# Reading a Minibinder Interface, One Substitution at a Time

The target is the DUF1048 domain-containing protein from Micrococcales, and the binder is a 64-residue helical minibinder. Everything said here about structure and binding comes from computation; none of it has been measured.

Target sequence: MIMWIEKVVGGLGDKKKYREYKQRVRRLPDGYRQTARALERYLMNLGPTGNGKNLIIMLNDLADLLEQSAAAGTPLREVVGTDPADFAEEFMQNHAGGSWIRSERERLGRAIDRAEAEQRP

Starting design: MEAERLLRRAVRAVERGDAELARELAREASRIFRENPEERARHPELQELLIEVQLRVIRIHRRR

Modelled complex:
């Protein structure tokens, strides 16, 4: 999982934000922490269809939601619903700008930009 | 209160389908509550409103 993060996270600020996210997850109560890790795993397996910069933003929005839910005592099932995979997919689509194609177009553009930078034309 | 104003704006953004604005406003409200847990504790209805907004923002792309 770390190598996918490194591939899609290009800036130092993005790596710092991912580390902060991991600390937030570690501090969650057990049930909420387990839920965060399961959702992150699922979202990472969907990564080829998502925008890399949106992944870090998405994970931090997930941490916000779970932190607020834990503080309020909102049961996990109310948060993720009866179909956690559908919840995760809707969450991903929301952060992809409402279209998988939009997310993939951004990913392609960044990949070419990175390749160009390494060539130093 | 700043969090309440942000959440009211976020609700209006959700109702318009403005996902980007709704997410930004919810993030700011979340930051305020994270940084001010005592203020959060004093306003349980705003805590629940924030969670509702967060969940509704996830579904904006399904509005057709």
């Amino acid at each position: 999982m770390i190598m996918w993060i490194e591939k899609v996270v290009g800036g130092l600020g993005d790596k710092k934000k991912y580390r902060e996210y991991k600390q937030r997850v570690r501090r969650l109560p057990d049930g909420y922490r387990q839920t965060a890790r399961a959702l992150e795993r699922y979202l990472m397996n969907l990564g080829p269809t998502g925008n890399g910069k949106n992944l870090i933003i998405m994970l931090n929005d997930l941490a916000d939601l779970l932190e607020q839910s834990a503080a309020a005592g909102t049961p996990l099932r109310e948060v993720v619903g009866t179909d956690p995979a559908d919840f995760a997919e809707e969450f991903m689509q929301n952060h992809a700008g409402g279209s998988w194609i939009r997310s993939e177009r951004e990913r392609l553009g960044r990949a070419i930009d990175r390749a160009e930078a390494e060539q130093r034309p | 209160m700043e969090a309440e104003r942000l959440l009211r704006r976020a609700v209006r953004a959700v109702e318009r389908g403005d996902a980007e604005l709704a997410r930004e406003l919810a993030r700011e409200a979340s930051r305020i509550f994270r940084e001010n847990p005592e203020e959060r504790a004093r306003h349980p209805e705003l805590q629940e409103l924030l969670i509702e907004v967060q969940l509704r923002v996830i579904r904006i792309h399904r509005r057709r």

In its modelled pose, the starting design meets the target mainly through helices 2 and 4. On binder helix 2, R23 hydrogen-bonds to target N94 and packs against H95, R27 forms a salt bridge with target D61, and R34 forms one with target D64 while lying near the like-charged R24. S30 packs against D64. From helix 3, binder R40 rests on target A71. On helix 4, L50 and I51 cover target Q68, Q54 and L55 meet L65, L55 also reaches V79, and I58 sits against F87, E90 and F91. R59 pairs with target E90. Each mutant below is compared with the running best, which at first is this design.

1. What happens when two binder arginines change together, R27K on helix 2 and R40V on helix 3? The mutant R27K/R40V is predicted to diminish binding, so the running best stays as it is. Before the change, R27 packs against target D61 and forms a salt bridge with it, while R40 packs against A71. The mutant's modelled pose is too uncertain to show what replaces these contacts, and the cause stays open.

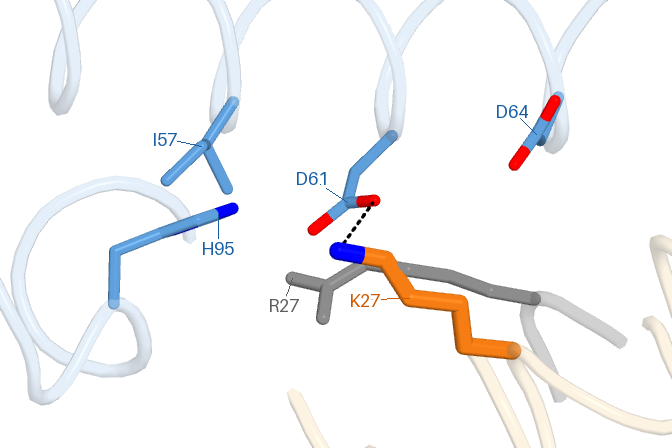
Close-up of R27K with target residues I57, D61, D64 and H95; the old side chain is gray, the new one orange and the target's residues blue. In every panel, a dashed line is a polar contact in that particular model; the description keeps to bonds found in a majority of the models.

2. How does helix 4 respond to I51V and Q54M, made together? The predicted effect of I51V/Q54M is strongly positive, and both substitutions are carried forward. V51 still packs against target Q68 and adds T74. M54 keeps the old contact with L65 and adds D64 and Q68, while binder S30 gains a hydrogen bond to Q68. Nonpolar methionine probably suits L65 better than polar glutamine does, though the pair does not show how much each substitution contributes.

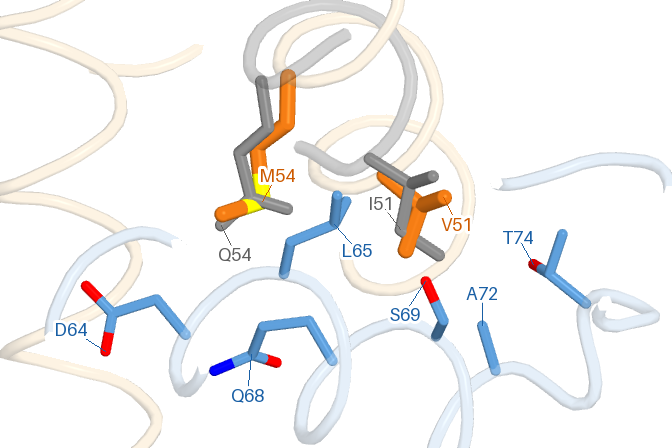
Close-up of I51V and Q54M with target residues D64, L65, Q68, S69, A72 and T74.

3. Does it matter if a helix 4 charge is reversed, as in E48K? This substitution is expected to help, and K48 joins the running best. The contacts do not say why. Both the old glutamate and the new lysine only graze target A72, and elsewhere the model loses interactions: the backbone hydrogen bond from binder V57 to N94, and the packing and salt bridge between binder R62 and E90.

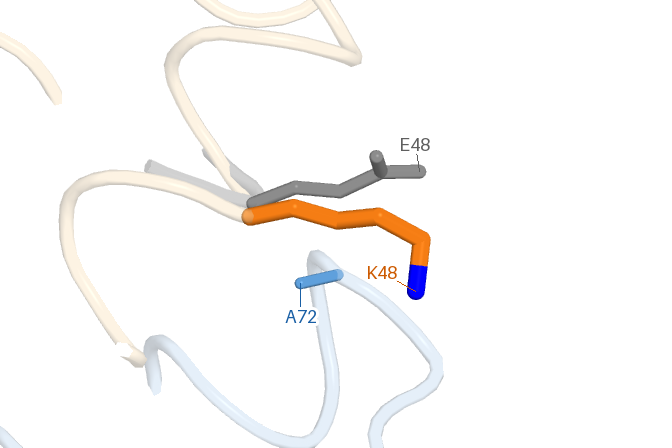
Close-up of E48K with target residue A72.

4. What if positions 27 and 40 both lose their charge, as R27Q and R40L? The mutant R27Q/R40L is expected to hurt binding badly, and it is set aside. Q27 keeps a hydrogen bond to target D61 but not the salt bridge. L40 gives up A71 and merely brushes Q68. Binder H61 gains a hydrogen bond to N94, and R62 regains its packing and salt bridge with E90, yet these do not rescue the prediction. Loss of positive charge facing D61 is a likely contributor, not a proven one, since two positions changed.

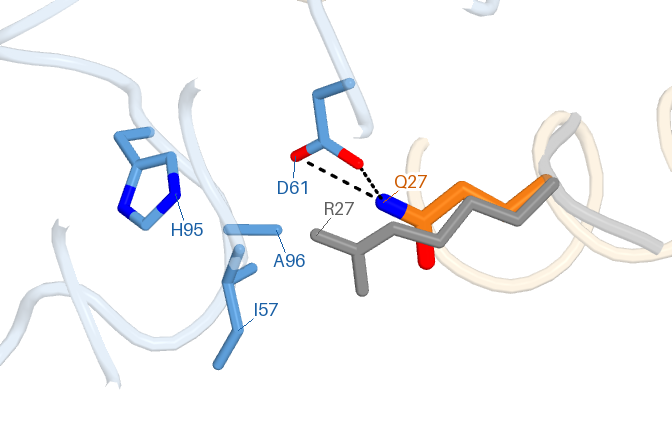
Close-up of R27Q with target residues I57, D61, H95 and A96.

5. Can a longer polar side chain replace a short one on helix 2, in S30Q? Predicted binding stays about the same, and S30 is kept. The serine hydrogen-bonds to target Q68 through both its backbone and its side chain. Q30 instead packs against D64 and uses its side chain to hydrogen-bond to that residue's backbone. Binder Q47 picks up hydrogen bonds to Q68, so one set of polar contacts may simply be standing in for another.

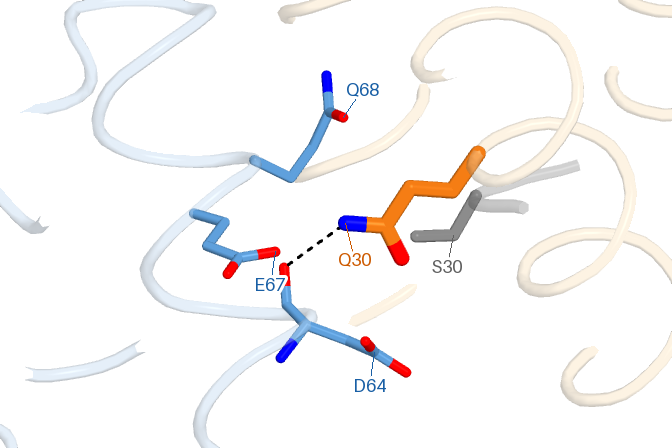
Close-up of S30Q with target residues D64, E67 and Q68.

6. What follows from R34H on helix 2 combined with R40K on helix 3? The predicted effect of R34H/R40K is negative, and neither substitution is kept. The whole pose changes, so residues cannot be compared strictly one for one. R34 had a salt bridge with target D64; H34 now packs against target K17, K53, I56 and I57. K40 leaves A71 and takes over the salt bridge with D64, close to the like-charged R24. Histidine next to two target lysines is probably a poor exchange for arginine paired with an aspartate.

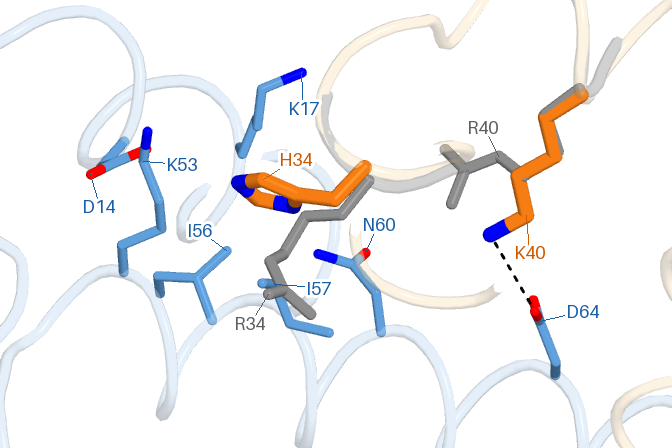
Close-up of R34H and R40K, the old binder laid onto the new pose, with target residues D14, K17, K53, I56, I57, N60 and D64.

7. How much side chain is needed at position 50 on helix 4 and position 60 in the loop after it? Try L50A with I60D. This mutant is predicted to diminish binding, and the running best stands. L50 packs against target Q68, whereas A50 hardly reaches it; I60 only grazed N94, and D60 has no steady contact. Binder S30, R34 and V51 gain packing on D64, R24 and L65, but V51 loses T74 and M54 loses D64 and Q68. Alanine is probably too small to fill leucine's place, though I60D may also contribute.

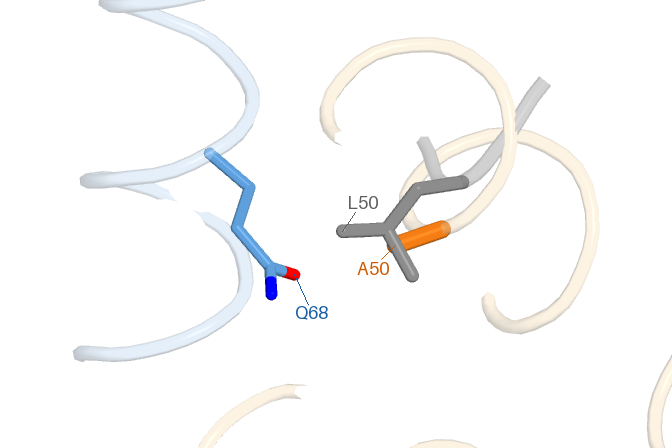
Close-up of L50A with target residue Q68.

8. Will a flexible methionine do at position 58 on helix 4 if R62D is made in the nearby loop? I58M/R62D is expected to hurt, and it goes no further. M58 retains its packing on target F87 and F91 and its backbone hydrogen bond to N94, but loses E90. R62 lightly touched target R102; D62 makes a backbone hydrogen bond to it. The lost packing on E90 may matter, but the pair leaves the share of each substitution unknown.

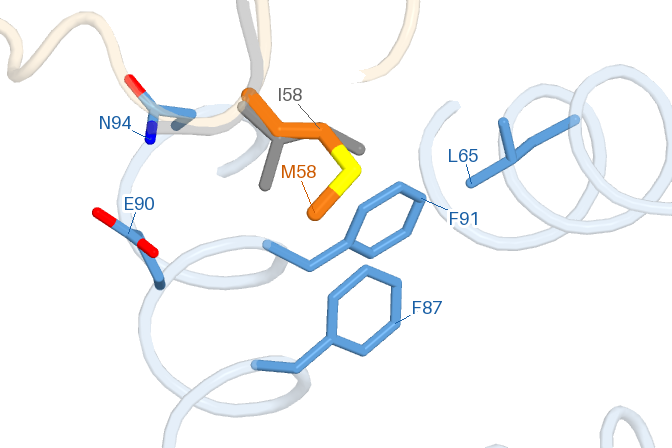
Close-up of I58M with target residues L65, F87, E90, F91 and N94.

9. What becomes of helix 4 with an aromatic residue at Q47Y and a polar one at L55Q? The predicted effect of Q47Y/L55Q is strongly negative, and the running best is unchanged. In that design, Q47 packs against target A72 and L55 against L65 and V79. No trustworthy pose emerges for the mutant, so its own contacts cannot be read. Polar glutamine is likely a poor match for L65 and V79, but the part played by Y47 is unresolved.

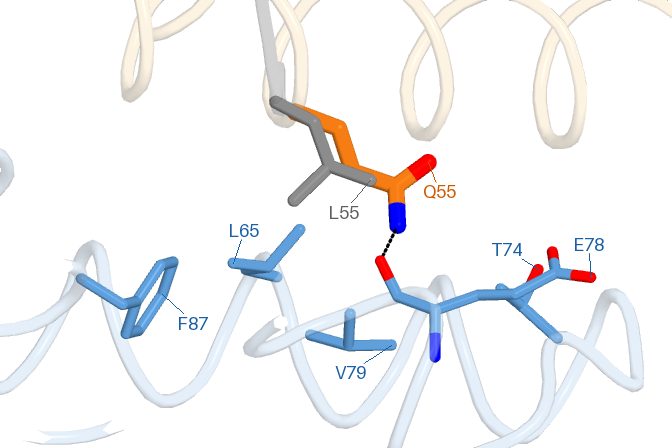
Close-up of L55Q with target residues L65, T74, E78, V79 and F87.

10. Does helix 4 tolerate K48L together with R59K? Binding is predicted to diminish with K48L/R59K, so K48 and R59 remain. L48 lightly touches target A72 and T74, little different from K48. R59 grazes a broad set of target residues, from E78 through G81 and on to F87, E90 and N94; K59 has a salt bridge with E90 instead. The backbone hydrogen bond to N94 passes from binder I58 to V57. These contacts do not clearly explain the loss.

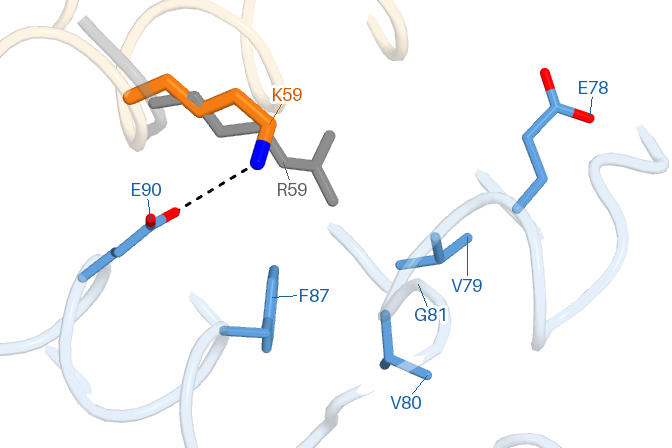
Close-up of R59K with target residues E78, V79, V80, G81, F87 and E90.

11. What if L55Q is paired with R40K instead? The mutant R40K/L55Q is expected to hurt binding severely, and it is not adopted. K40 gives up target A71 for a glancing touch on Q68. Q55 loses L65 and V79, and its side chain hydrogen-bonds to the backbone of E78. Binder V57 gains a backbone hydrogen bond to N94, while Q47 loses its packing on A72. One polar bond probably does not repay the lost nonpolar packing at position 55, though R40K may add to the damage.

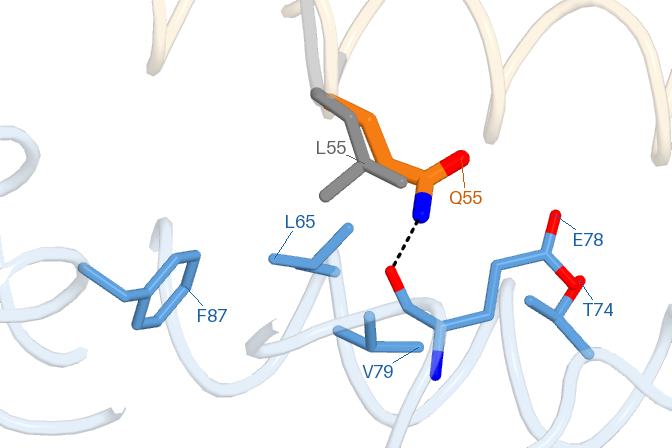
Close-up of L55Q with target residues L65, T74, E78, V79 and F87.

12. Is the charge at position 23 on helix 2 needed, or will R23L serve? Predicted binding hardly moves, and R23 stays in the running best. The arginine makes only light contact with target D61, N94 and H95, while L23 packs against H95. A gain in packing may be offset by the loss of a positive charge near D61.

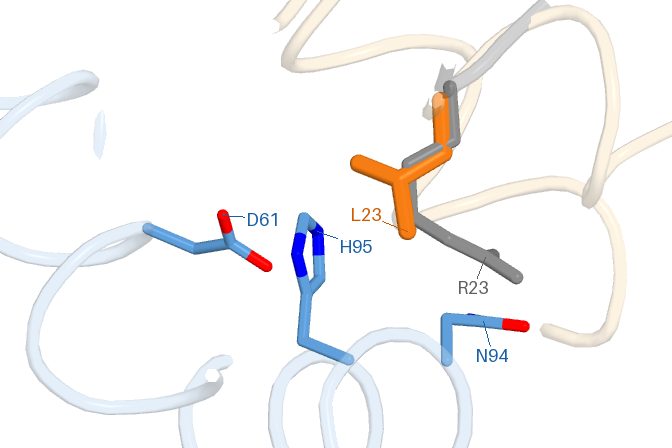
Close-up of R23L with target residues D61, N94 and H95.

13. What if R23L is joined by Q47V on helix 4? R23L/Q47V is predicted to boost binding, and both substitutions enter the running best. L23 again packs against target H95. V47 keeps A72 and adds Q68 and A71. Binder S30 and R34 gain packing on D64 and R24, and R40 a hydrogen bond to Q68, while S30 loses its hydrogen bond to Q68 and M54 its packing there. Since R23L alone changed little, the gain probably depends on Q47V, whose nonpolar side chain suits the two alanines.

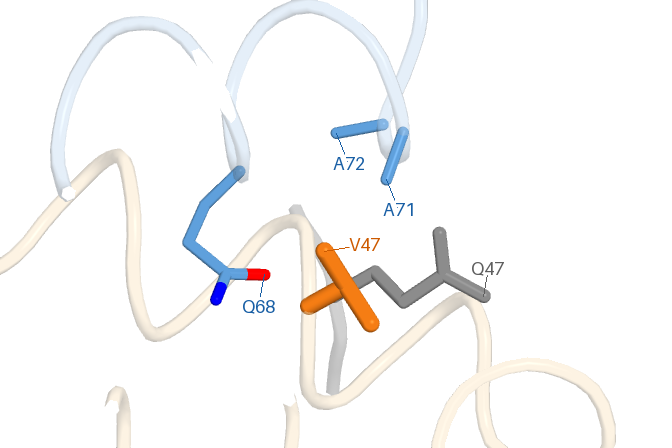
Close-up of Q47V with target residues Q68, A71 and A72.

14. Does the loop histidine matter, or can H61N replace it? The prediction is essentially unchanged, and H61 is retained. H61 just touches target E90, and N61 just touches N94. With such slight contact on either side, a small effect is unsurprising.

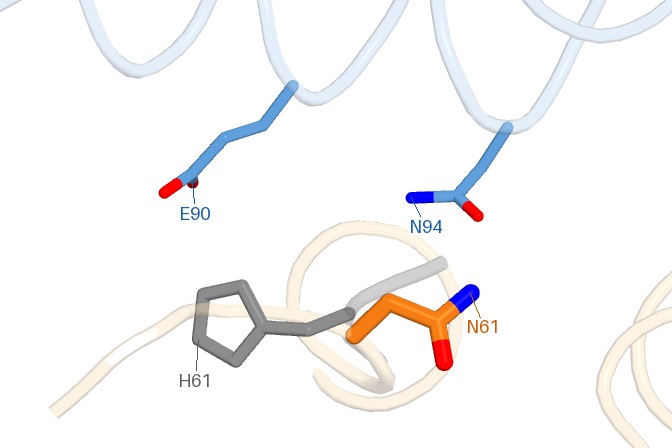
Close-up of H61N with target residues E90 and N94.

15. What happens when helix 4 is trimmed at two neighboring positions, V57G and R59A? The predicted effect of V57G/R59A is negative, and the running best holds. V57 grazes target N94 and H95, but G57 only N94. R59 lightly touches V79, V80, G81, F87 and E90, while A59 keeps only a slight touch on E90. Binder L23 gains packing on N94. Lost side-chain bulk is a reasonable explanation, with the two positions not separated.

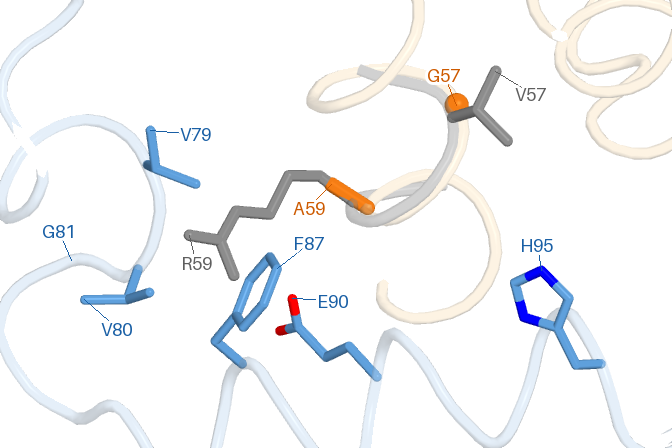
Close-up of R59A and V57G with target residues V79, V80, G81, F87, E90 and H95.

16. And if position 59 grows instead, with R59W beside I58V? I58V/R59W is expected to help, and both substitutions are carried forward. V58 keeps its packing on target F87, E90 and F91 and its backbone hydrogen bond to N94, losing only H95. W59 turns light contact into packing on D86, F87 and E90, and binder M54 regains Q68. Large, aromatic tryptophan probably suits F87 well, though the benefit cannot be assigned to it alone.

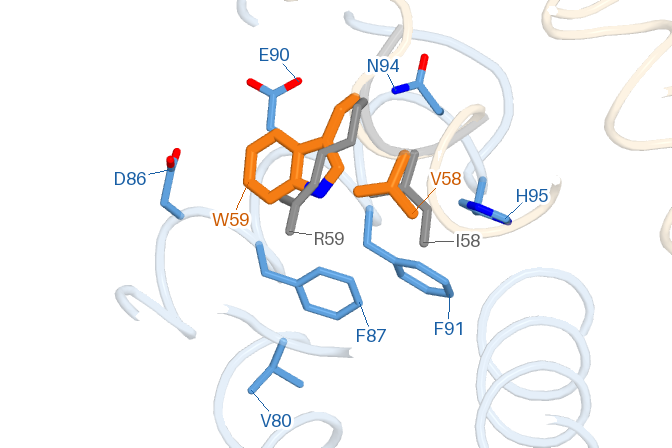
Close-up of I58V and R59W with target residues V80, D86, F87, E90, F91, N94 and H95.

17. Can the interface absorb L23E on helix 2 and V51Y on helix 4? The mutant L23E/V51Y is predicted to diminish binding greatly, and it is dropped. In the running best, L23 packs against target H95 and V51 against Q68, S69 and T74. The mutant's pose is too uncertain to interpret. Tyrosine may be too bulky where valine packs, but L23E could be equally responsible.

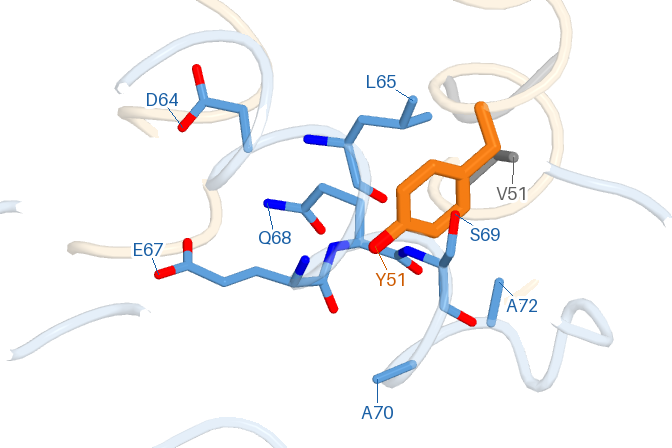
Close-up of V51Y, the variant laid onto the earlier design's pose, with target residues D64, L65, E67, Q68, S69, A70 and A72.

18. Does a polar side chain at position 57, V57T, alter helix 4's hold? Predicted binding is about level, and V57 stays. Valine and threonine both make a backbone hydrogen bond to target N94. Because that bond comes from the backbone, it can survive the exchange of side chains.

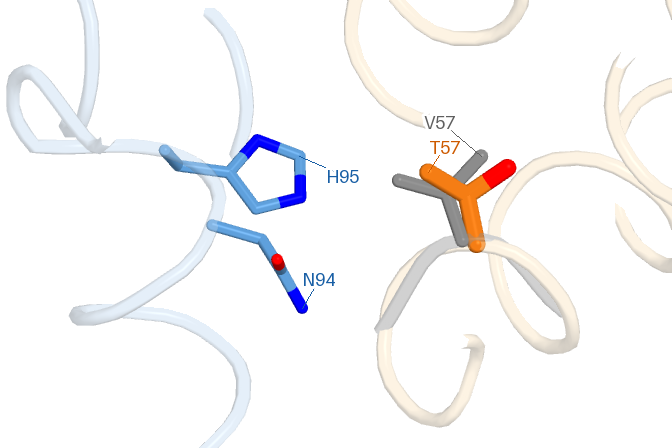
Close-up of V57T with target residues N94 and H95.

The overall best is therefore the R23L/Q47V/E48K/I51V/Q54M/I58V/R59W mutant of the starting design, predicted to bind far better than that start.

Final design: MEAERLLRRAVRAVERGDAELALELAREASRIFRENPEERARHPELVKLLVEVMLRVVWIHRRR

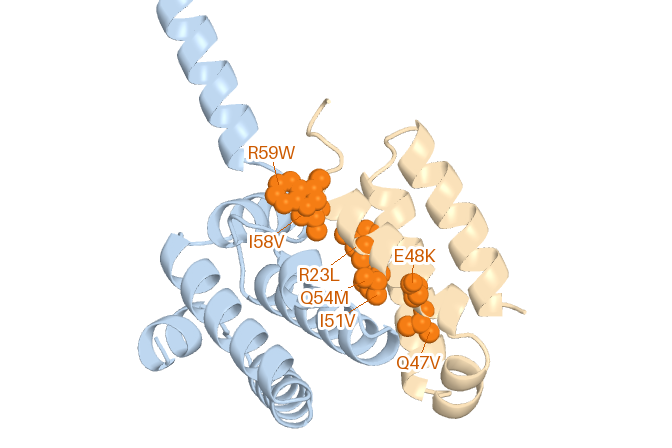
The whole final complex, with the target pale blue, the binder pale orange and the side chains that differ from the start as orange spheres.

What does this target want from a binder? The predictions favor a mostly nonpolar helix 4. Valine at 47 suits target A71 and A72, leucine at 50 covers Q68, valine at 51 fits beside Q68, S69 and T74, and methionine at 54 reaches D64, L65 and Q68. Leucine at 55 meets L65 and V79; glutamine there goes with a large predicted loss twice, each time with a different partner. Valine or isoleucine at 58 and tryptophan at 59 suit the surface around F87 and E90.

Around this strip, the predictions favor positive charge facing the target's acids: arginine at 27 for D61, at 34 for D64, and at 62 for D86 and E90. Arginine at 40 also looks worth keeping, since valine, leucine and lysine all accompany losses, though never as the only change. Lysine at 48 helps on its own, for reasons the contacts leave unclear.

Positions 30, 57 and 61 tolerate the single polar swaps tried, and 23 accepts arginine or leucine. The predictions advise against a polar residue at 55, and more tentatively against alanine at 50 or 59, glycine at 57, tyrosine at 51, and acidic residues at 23 or 62, because each of these was tried only alongside another substitution.